A nanobody against a pyridoxamine 5'-phosphate oxidase family protein

A proline in a surface loop marked the site on this target, a pyridoxamine 5'-phosphate oxidase family protein from Sporomusaceae. The binder was a nanobody of 115 residues. All structures and binding effects described here were predicted by computation, and none was measured in an experiment.

Target sequence, possibly one domain of the protein: MTVLDPEIVEAVNQFGKIGILATADAKGQPNEAYFGTAGILPDGSFSVALGDSRTLKNLQENPKAAYLVLGEAPVTFATTGWRLYLRVRAIQKDGELLASIREKVAEKAGAAAAAQLQAAVLLDVTEVRTLIDGTV

Starting nanobody: QVQLVESGGGLVQAGGSLRLSCAASGFTDIIYYEAWYRQAPGKEREWVAAIYIVGGPTKYADSVKGRFTISRDNAKNTVYLQMNSLKPEDTAVYYCYVYTGDKYWGQGTQVTVSA

Residues were numbered sequentially along each chain, without an antibody numbering scheme. The proline was target P42, in the loop between I40 and L41 on one side and G44 on the other. The site also included V3, L4 and D5 near the N-terminus and a helix bearing P6, V9, E10 and N13. The nanobody met the loop with I30, Y32 and V54, the N-terminal segment with Y52, P57 and K59, and the helix with Y33, W47, A50, Y97, Y99 and K103. Each round was built on and compared with the working design, the best obtained up to that point.

Round 1. Variant Y33R behaved in the prediction as a severely compromised binder. In CDR1, Y33 had rested against target P6, V9 and E10 and formed hydrogen bonds to E10 and the P6 backbone. Arginine could in principle pair with E10, but the variant could not be placed reliably on the target. A positive charge seemed a poor substitute for the phenolic ring.

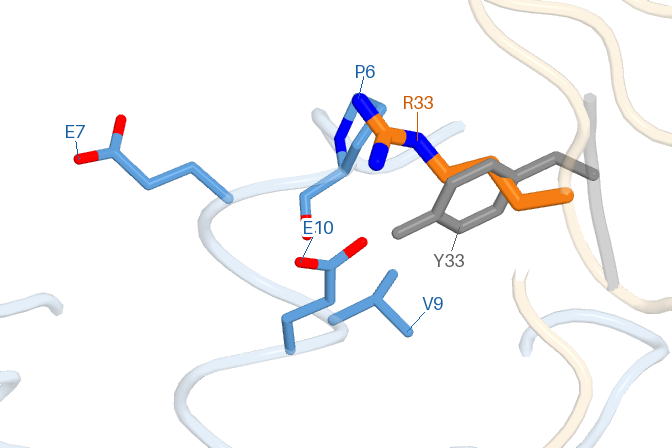
Y33R laid onto the earlier pose near target P6, V9 and E10, with the old side chain gray, the new one orange and target residues blue. These views use one predicted model apiece and draw its polar contacts as dashes; only those that persist from model to model count as bonds in the text.

Round 2. Y52P and Y97R together strongly disfavored predicted binding. Y52 in CDR2 had touched target V3 and hydrogen-bonded to the L4 backbone, while Y97 in CDR3 had lain against E10 and hydrogen-bonded to it. No dependable binding arrangement emerged, and the loss could not be divided between the two replacements.

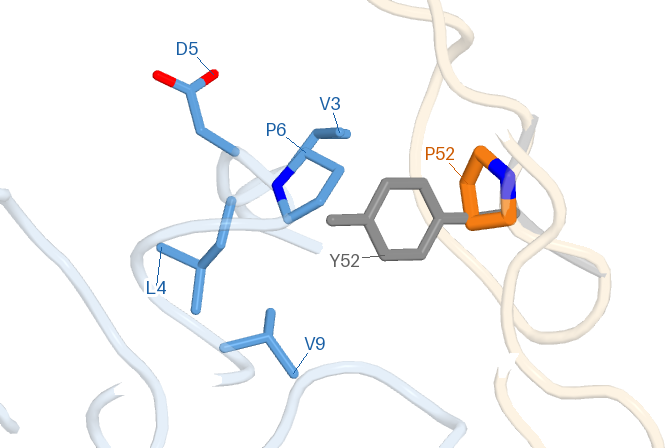
Y52P laid onto the earlier pose near target V3, L4, P6 and V9.

Round 3. For I30L, the predicted binding outlook was strongly negative. I30 in CDR1 had leaned on target P42. Leucine has the same size and similar hydrophobicity, differing in where it branches, yet the modelled complex became uncertain. That one contact did not explain so large a loss.

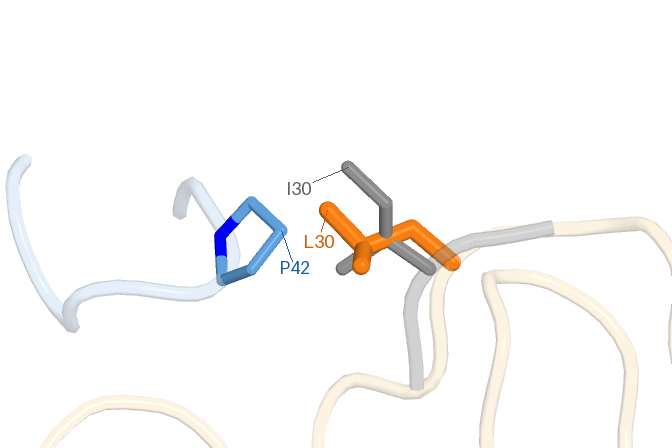
I30L beside target P42.

Round 4. For the Y52L variant, the computed affinity declined sharply. Leucine offered a nonpolar surface for target V3, but had neither the flat ring of tyrosine nor a hydroxyl for the L4 backbone. With no trustworthy model of the complex, the result suggested only that hydrophobicity alone was insufficient here.

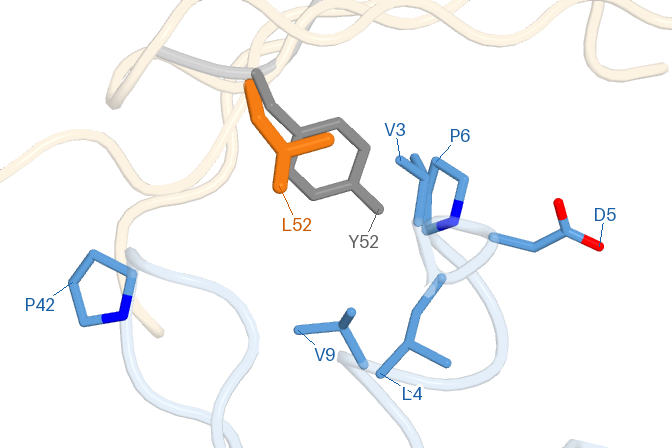
Y52L near target V3, L4, V9 and P42.

Round 5. The variant carrying I30K and Y97L was modelled as a much poorer binder. Lysine put a charge where isoleucine had met target P42, and leucine could not supply the hydrogen bond from position 97 to target E10. The binding orientation was unresolved, and either replacement or both could have been responsible.

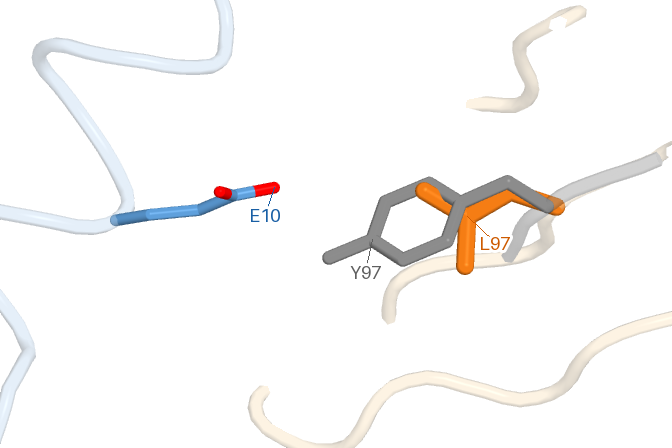
Y97L beside target E10.

Round 6. Y33N weighed heavily against predicted binding, and the variant had no well-defined position on the target. Asparagine can form hydrogen bonds, but it was probably too short to cover target P6, V9 and E10 as tyrosine had.

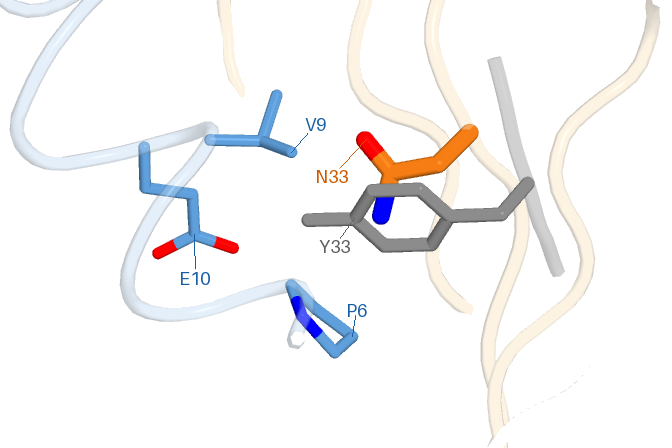
Y33N facing target P6, V9 and E10.

Round 7. With Y52Q, the computed outlook was far worse than for the working design. Glutamine retained a donor that might have reached the backbone of target L4, but offered V3 a flexible polar chain in place of a ring. No credible complex resulted. Together with round 4, this pointed to a need for aromatic shape at position 52.

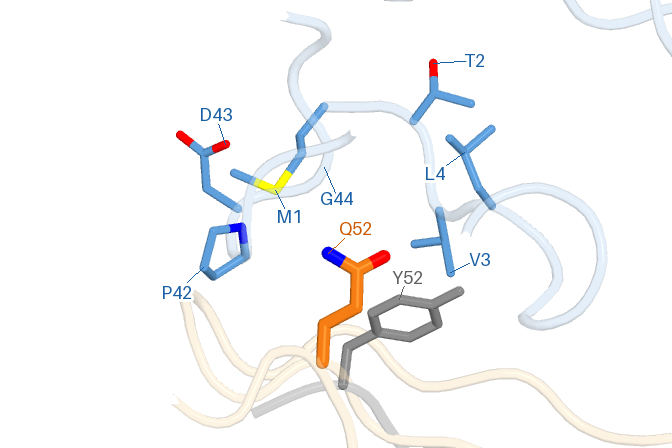
Y52Q near target V3, L4, P42 and G44.

Round 8. For A50R, the predicted affinity fell steeply. The methyl group of A50 in CDR2 had sat against target P6. A long, charged side chain was probably hard to accommodate against that nonpolar ring, even with acidic target D5 next door, although the modelled geometry was too uncertain to confirm this.

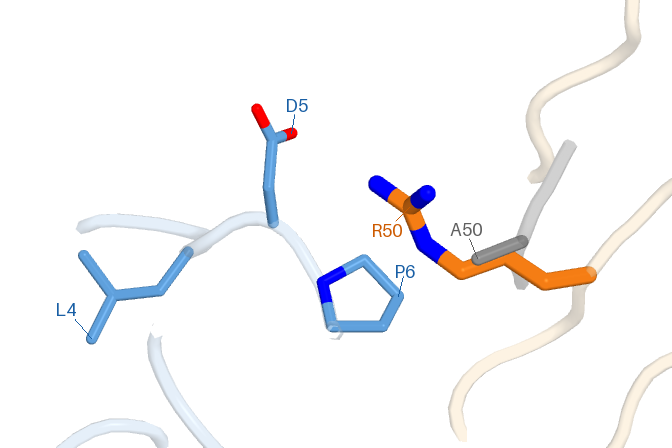
A50R near target L4, D5 and P6.

Round 9. Variant Y32L was predicted to be a badly impaired binder. Y32 in CDR1 had covered target L41 and P42 and hydrogen-bonded to the I40 backbone. Leucine removed the ring and hydroxyl and introduced a differently shaped branch. The variant could not be positioned with confidence, so which of these differences mattered remained unclear.

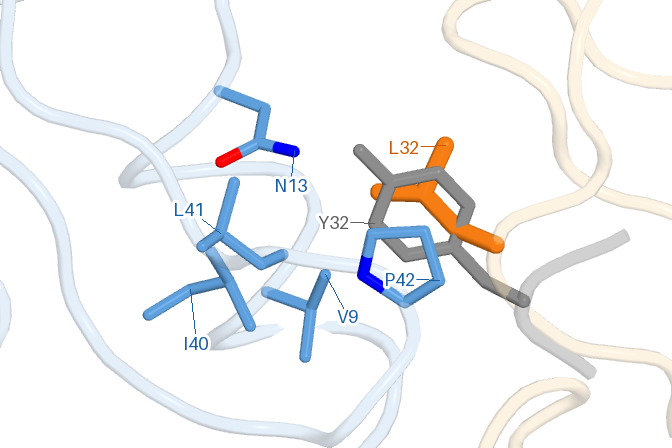
Y32L near target I40, L41 and P42.

Round 10. I30F disfavored predicted binding, though less severely than I30L had. Aromatic rings often stack well on proline, but the model gave no secure arrangement in which phenylalanine took over the contact of isoleucine with target P42. Extra nonpolar bulk brought no apparent benefit.

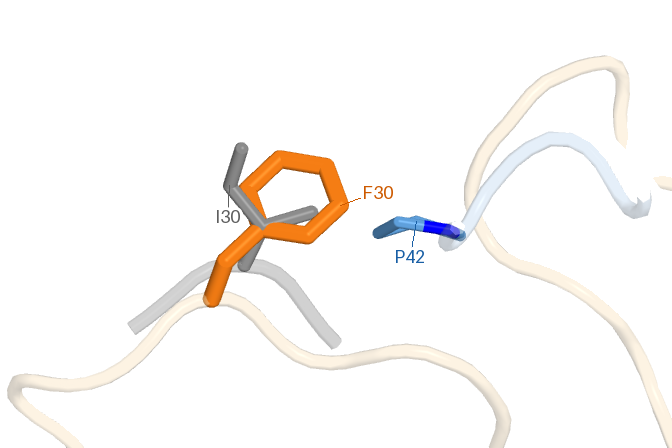
I30F beside target P42.

Round 11. The modelled outlook for Y33E was decidedly poor, with no reliable placement of the binder. Glutamate would have brought a negative charge toward target E10 while removing the ring from P6 and V9. Since positive, neutral and negative replacements had all fared badly, the shared loss of tyrosine's ring and hydroxyl was the simplest explanation.

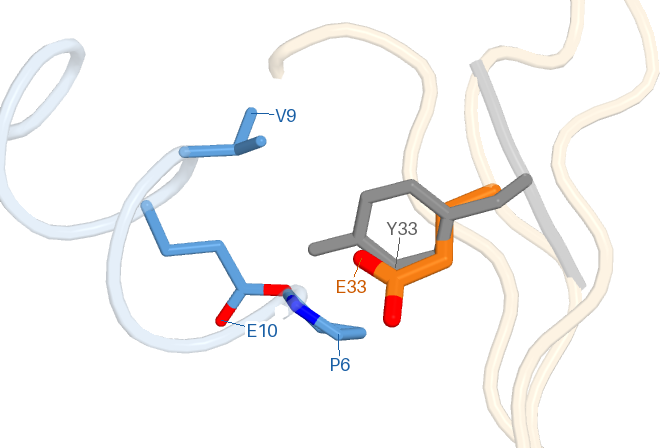
Y33E laid onto the earlier pose near target P6, V9 and E10.

Round 12. For the variant with Y32F and Y52N, the expected affinity dropped greatly. F32 kept a ring but lacked the hydroxyl for the backbone of target I40, and N52 gave up the ring that had met V3. The complex was again ill-defined. Other nonaromatic residues at position 52 had been damaging on their own, so little could be concluded about F32.

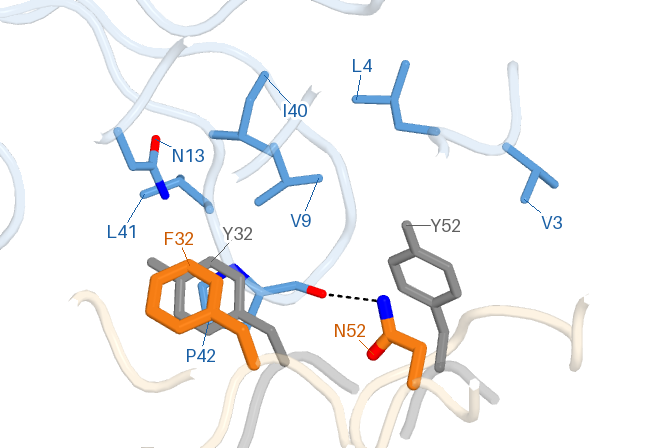
Y32F and Y52N near target V3, L4, I40, L41 and P42.

Round 13. Variant Y32V behaved as an improved binder in the prediction. Valine lost the hydrogen bond to target I40 and only grazed V9, N13, I40, L41 and P42. Binder Y52, however, gained contacts with target V9, P42 and G44. This outweighed, it seemed, the loss of packing between binder I30 and P42, K59 and L4, and Y97 and E10. The small valine may have let the ring at position 52 settle against the loop in a way that the larger tyrosine and leucine had not. Y32V entered the working design.

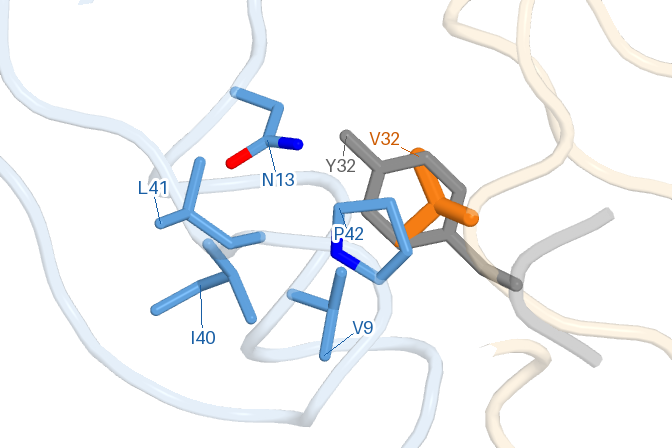
Y32V near target V9, N13, I40, L41 and P42.

Round 14. Y52F favored predicted binding. Removing the hydroxyl cost the hydrogen bond to the backbone of target L4, but the ring kept its contacts with V3, V9, P42 and G44 and added D43. The ring thus appeared to be the valuable part, and perhaps seated better without a polar group to satisfy. Y52F was carried forward alongside Y32V.

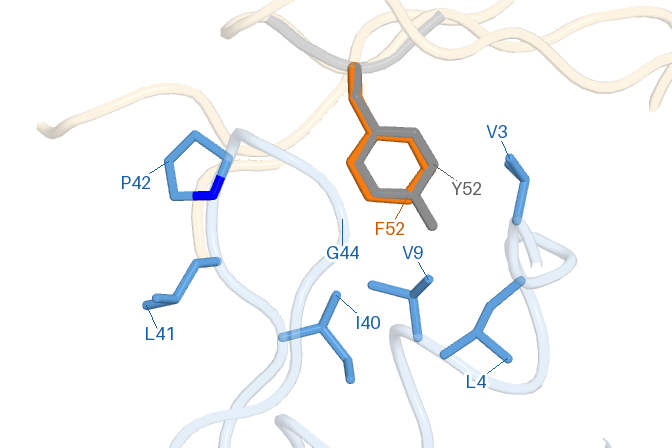
Y52F among target V3, L4, V9, P42 and G44.

Round 15. For I31V, the predicted binding outlook was neutral. Both isoleucine and valine at this CDR1 position made only glancing contact with target P42, so removing one carbon changed little at the interface. The working design kept I31.

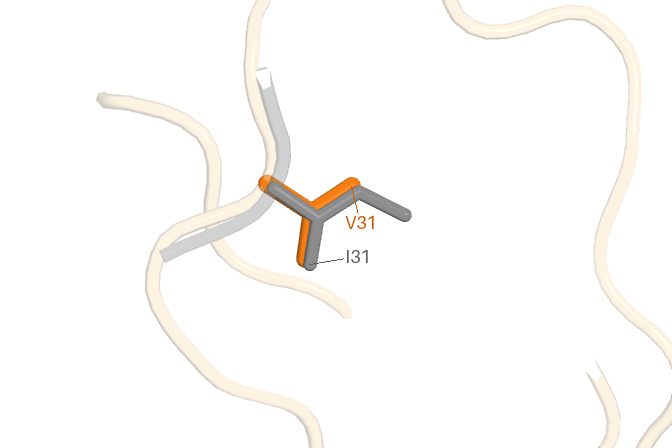
I31V, with no target residue close enough to be drawn.

Round 16. With F52Y and V54R, the computed affinity declined markedly. Y52 recovered the hydrogen bond to target L4 and lost contact with D43, reversing round 14. In CDR2, R54 kept valine's contacts with P42 and D43 and its backbone hydrogen bond to P42, but formed no salt bridge with D43. Binder K59 gained packing against target D5. The return to tyrosine probably explained part of the decline, but the contacts did not account for its size, and V54R was not tested alone. Neither replacement was kept.

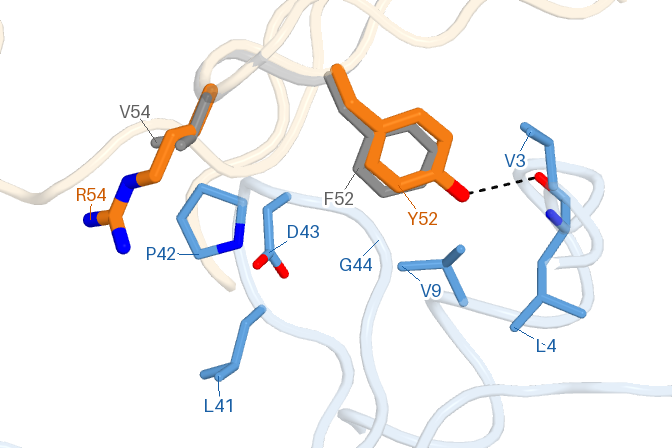
F52Y and V54R near target V3, L4, P42 and D43.

Round 17. Variant Y97R was modelled as a weaker binder. Arginine turned the hydrogen bond with target E10 into a salt bridge, while binder A50 gained packing against P6 and binder K103 against E10. These contacts did not explain the decline. One possibility was that K103 already paired with E10, leaving a second cation little to add against its cost in desolvation and flexibility. Y97 was retained.

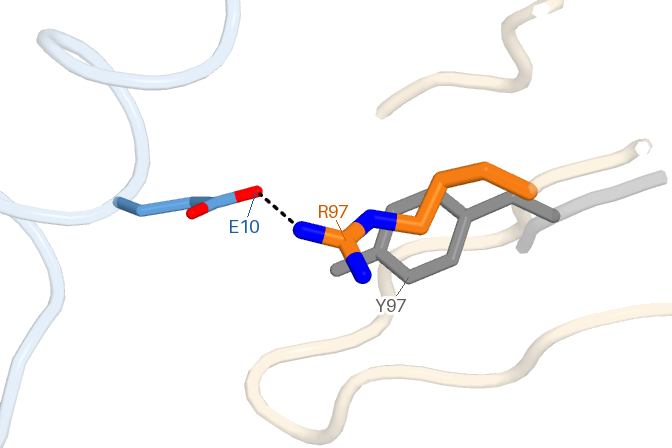
Y97R beside target E10.

Round 18. I30E and A50L together favored predicted binding. I30 and A50 had by then been only brushing target P42 and P6, respectively. E30 lay against P42, presumably through its methylene groups, and L50 lay against both D5 and P6, while binder P57 lost contact with target V3. Leucine may have filled the space beside P6 without the charge that arginine had brought, but neither replacement could be credited separately. Both were kept.

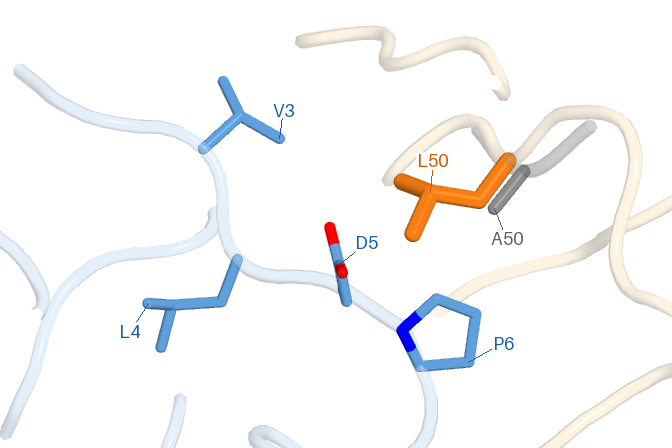
A50L near target V3, L4, D5 and P6.

The best design overall carried I30E, Y32V, A50L and Y52F. Its predicted binding was far better than that of the starting nanobody, and its interface was modelled with confidence.

Final nanobody: QVQLVESGGGLVQAGGSLRLSCAASGFTDEIVYEAWYRQAPGKEREWVALIFIVGGPTKYADSVKGRFTISRDNAKNTVYLQMNSLKPEDTAVYYCYVYTGDKYWGQGTQVTVSA

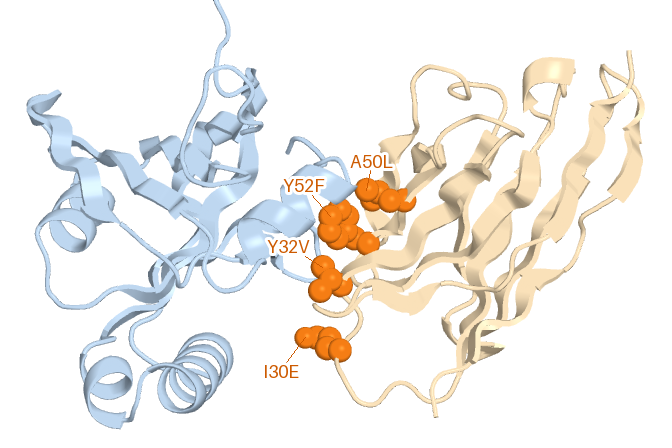
The final complex, with the target pale blue, the binder pale orange and side chains that differ from the start shown as orange spheres.

Taken together, the predictions favored an aromatic ring at binder position 52, lodged among target V3, V9 and the stretch from I40 to G44. Phenylalanine served best, with a small valine at position 32, even though these choices gave up two hydrogen bonds to the target backbone. Target P42 was also held by backbone hydrogen bonds from binder I53 and V54 and by contact with E30, while binder position 31 tolerated a slight trim.

Along the target helix, the predictions favored tyrosine at binder position 33, covering P6 and V9 and hydrogen-bonding to E10. Binder Y97 and K103 gave E10 a further hydrogen bond and a salt bridge, and Y99 covered E10 and N13. Binder W47 and L50 supplied nonpolar surface against D5 and P6, and K59 paired with D5, although the evidence for L50 and E30 applied only to the pair.

The predictions argued against nonaromatic residues at binder positions 33 and 52 and, in the starting design, against leucine at 32 and leucine or phenylalanine at 30. They also discouraged adding arginine simply because the site was acidic: it lowered predicted binding at positions 33, 50 and 97, even where it formed a salt bridge.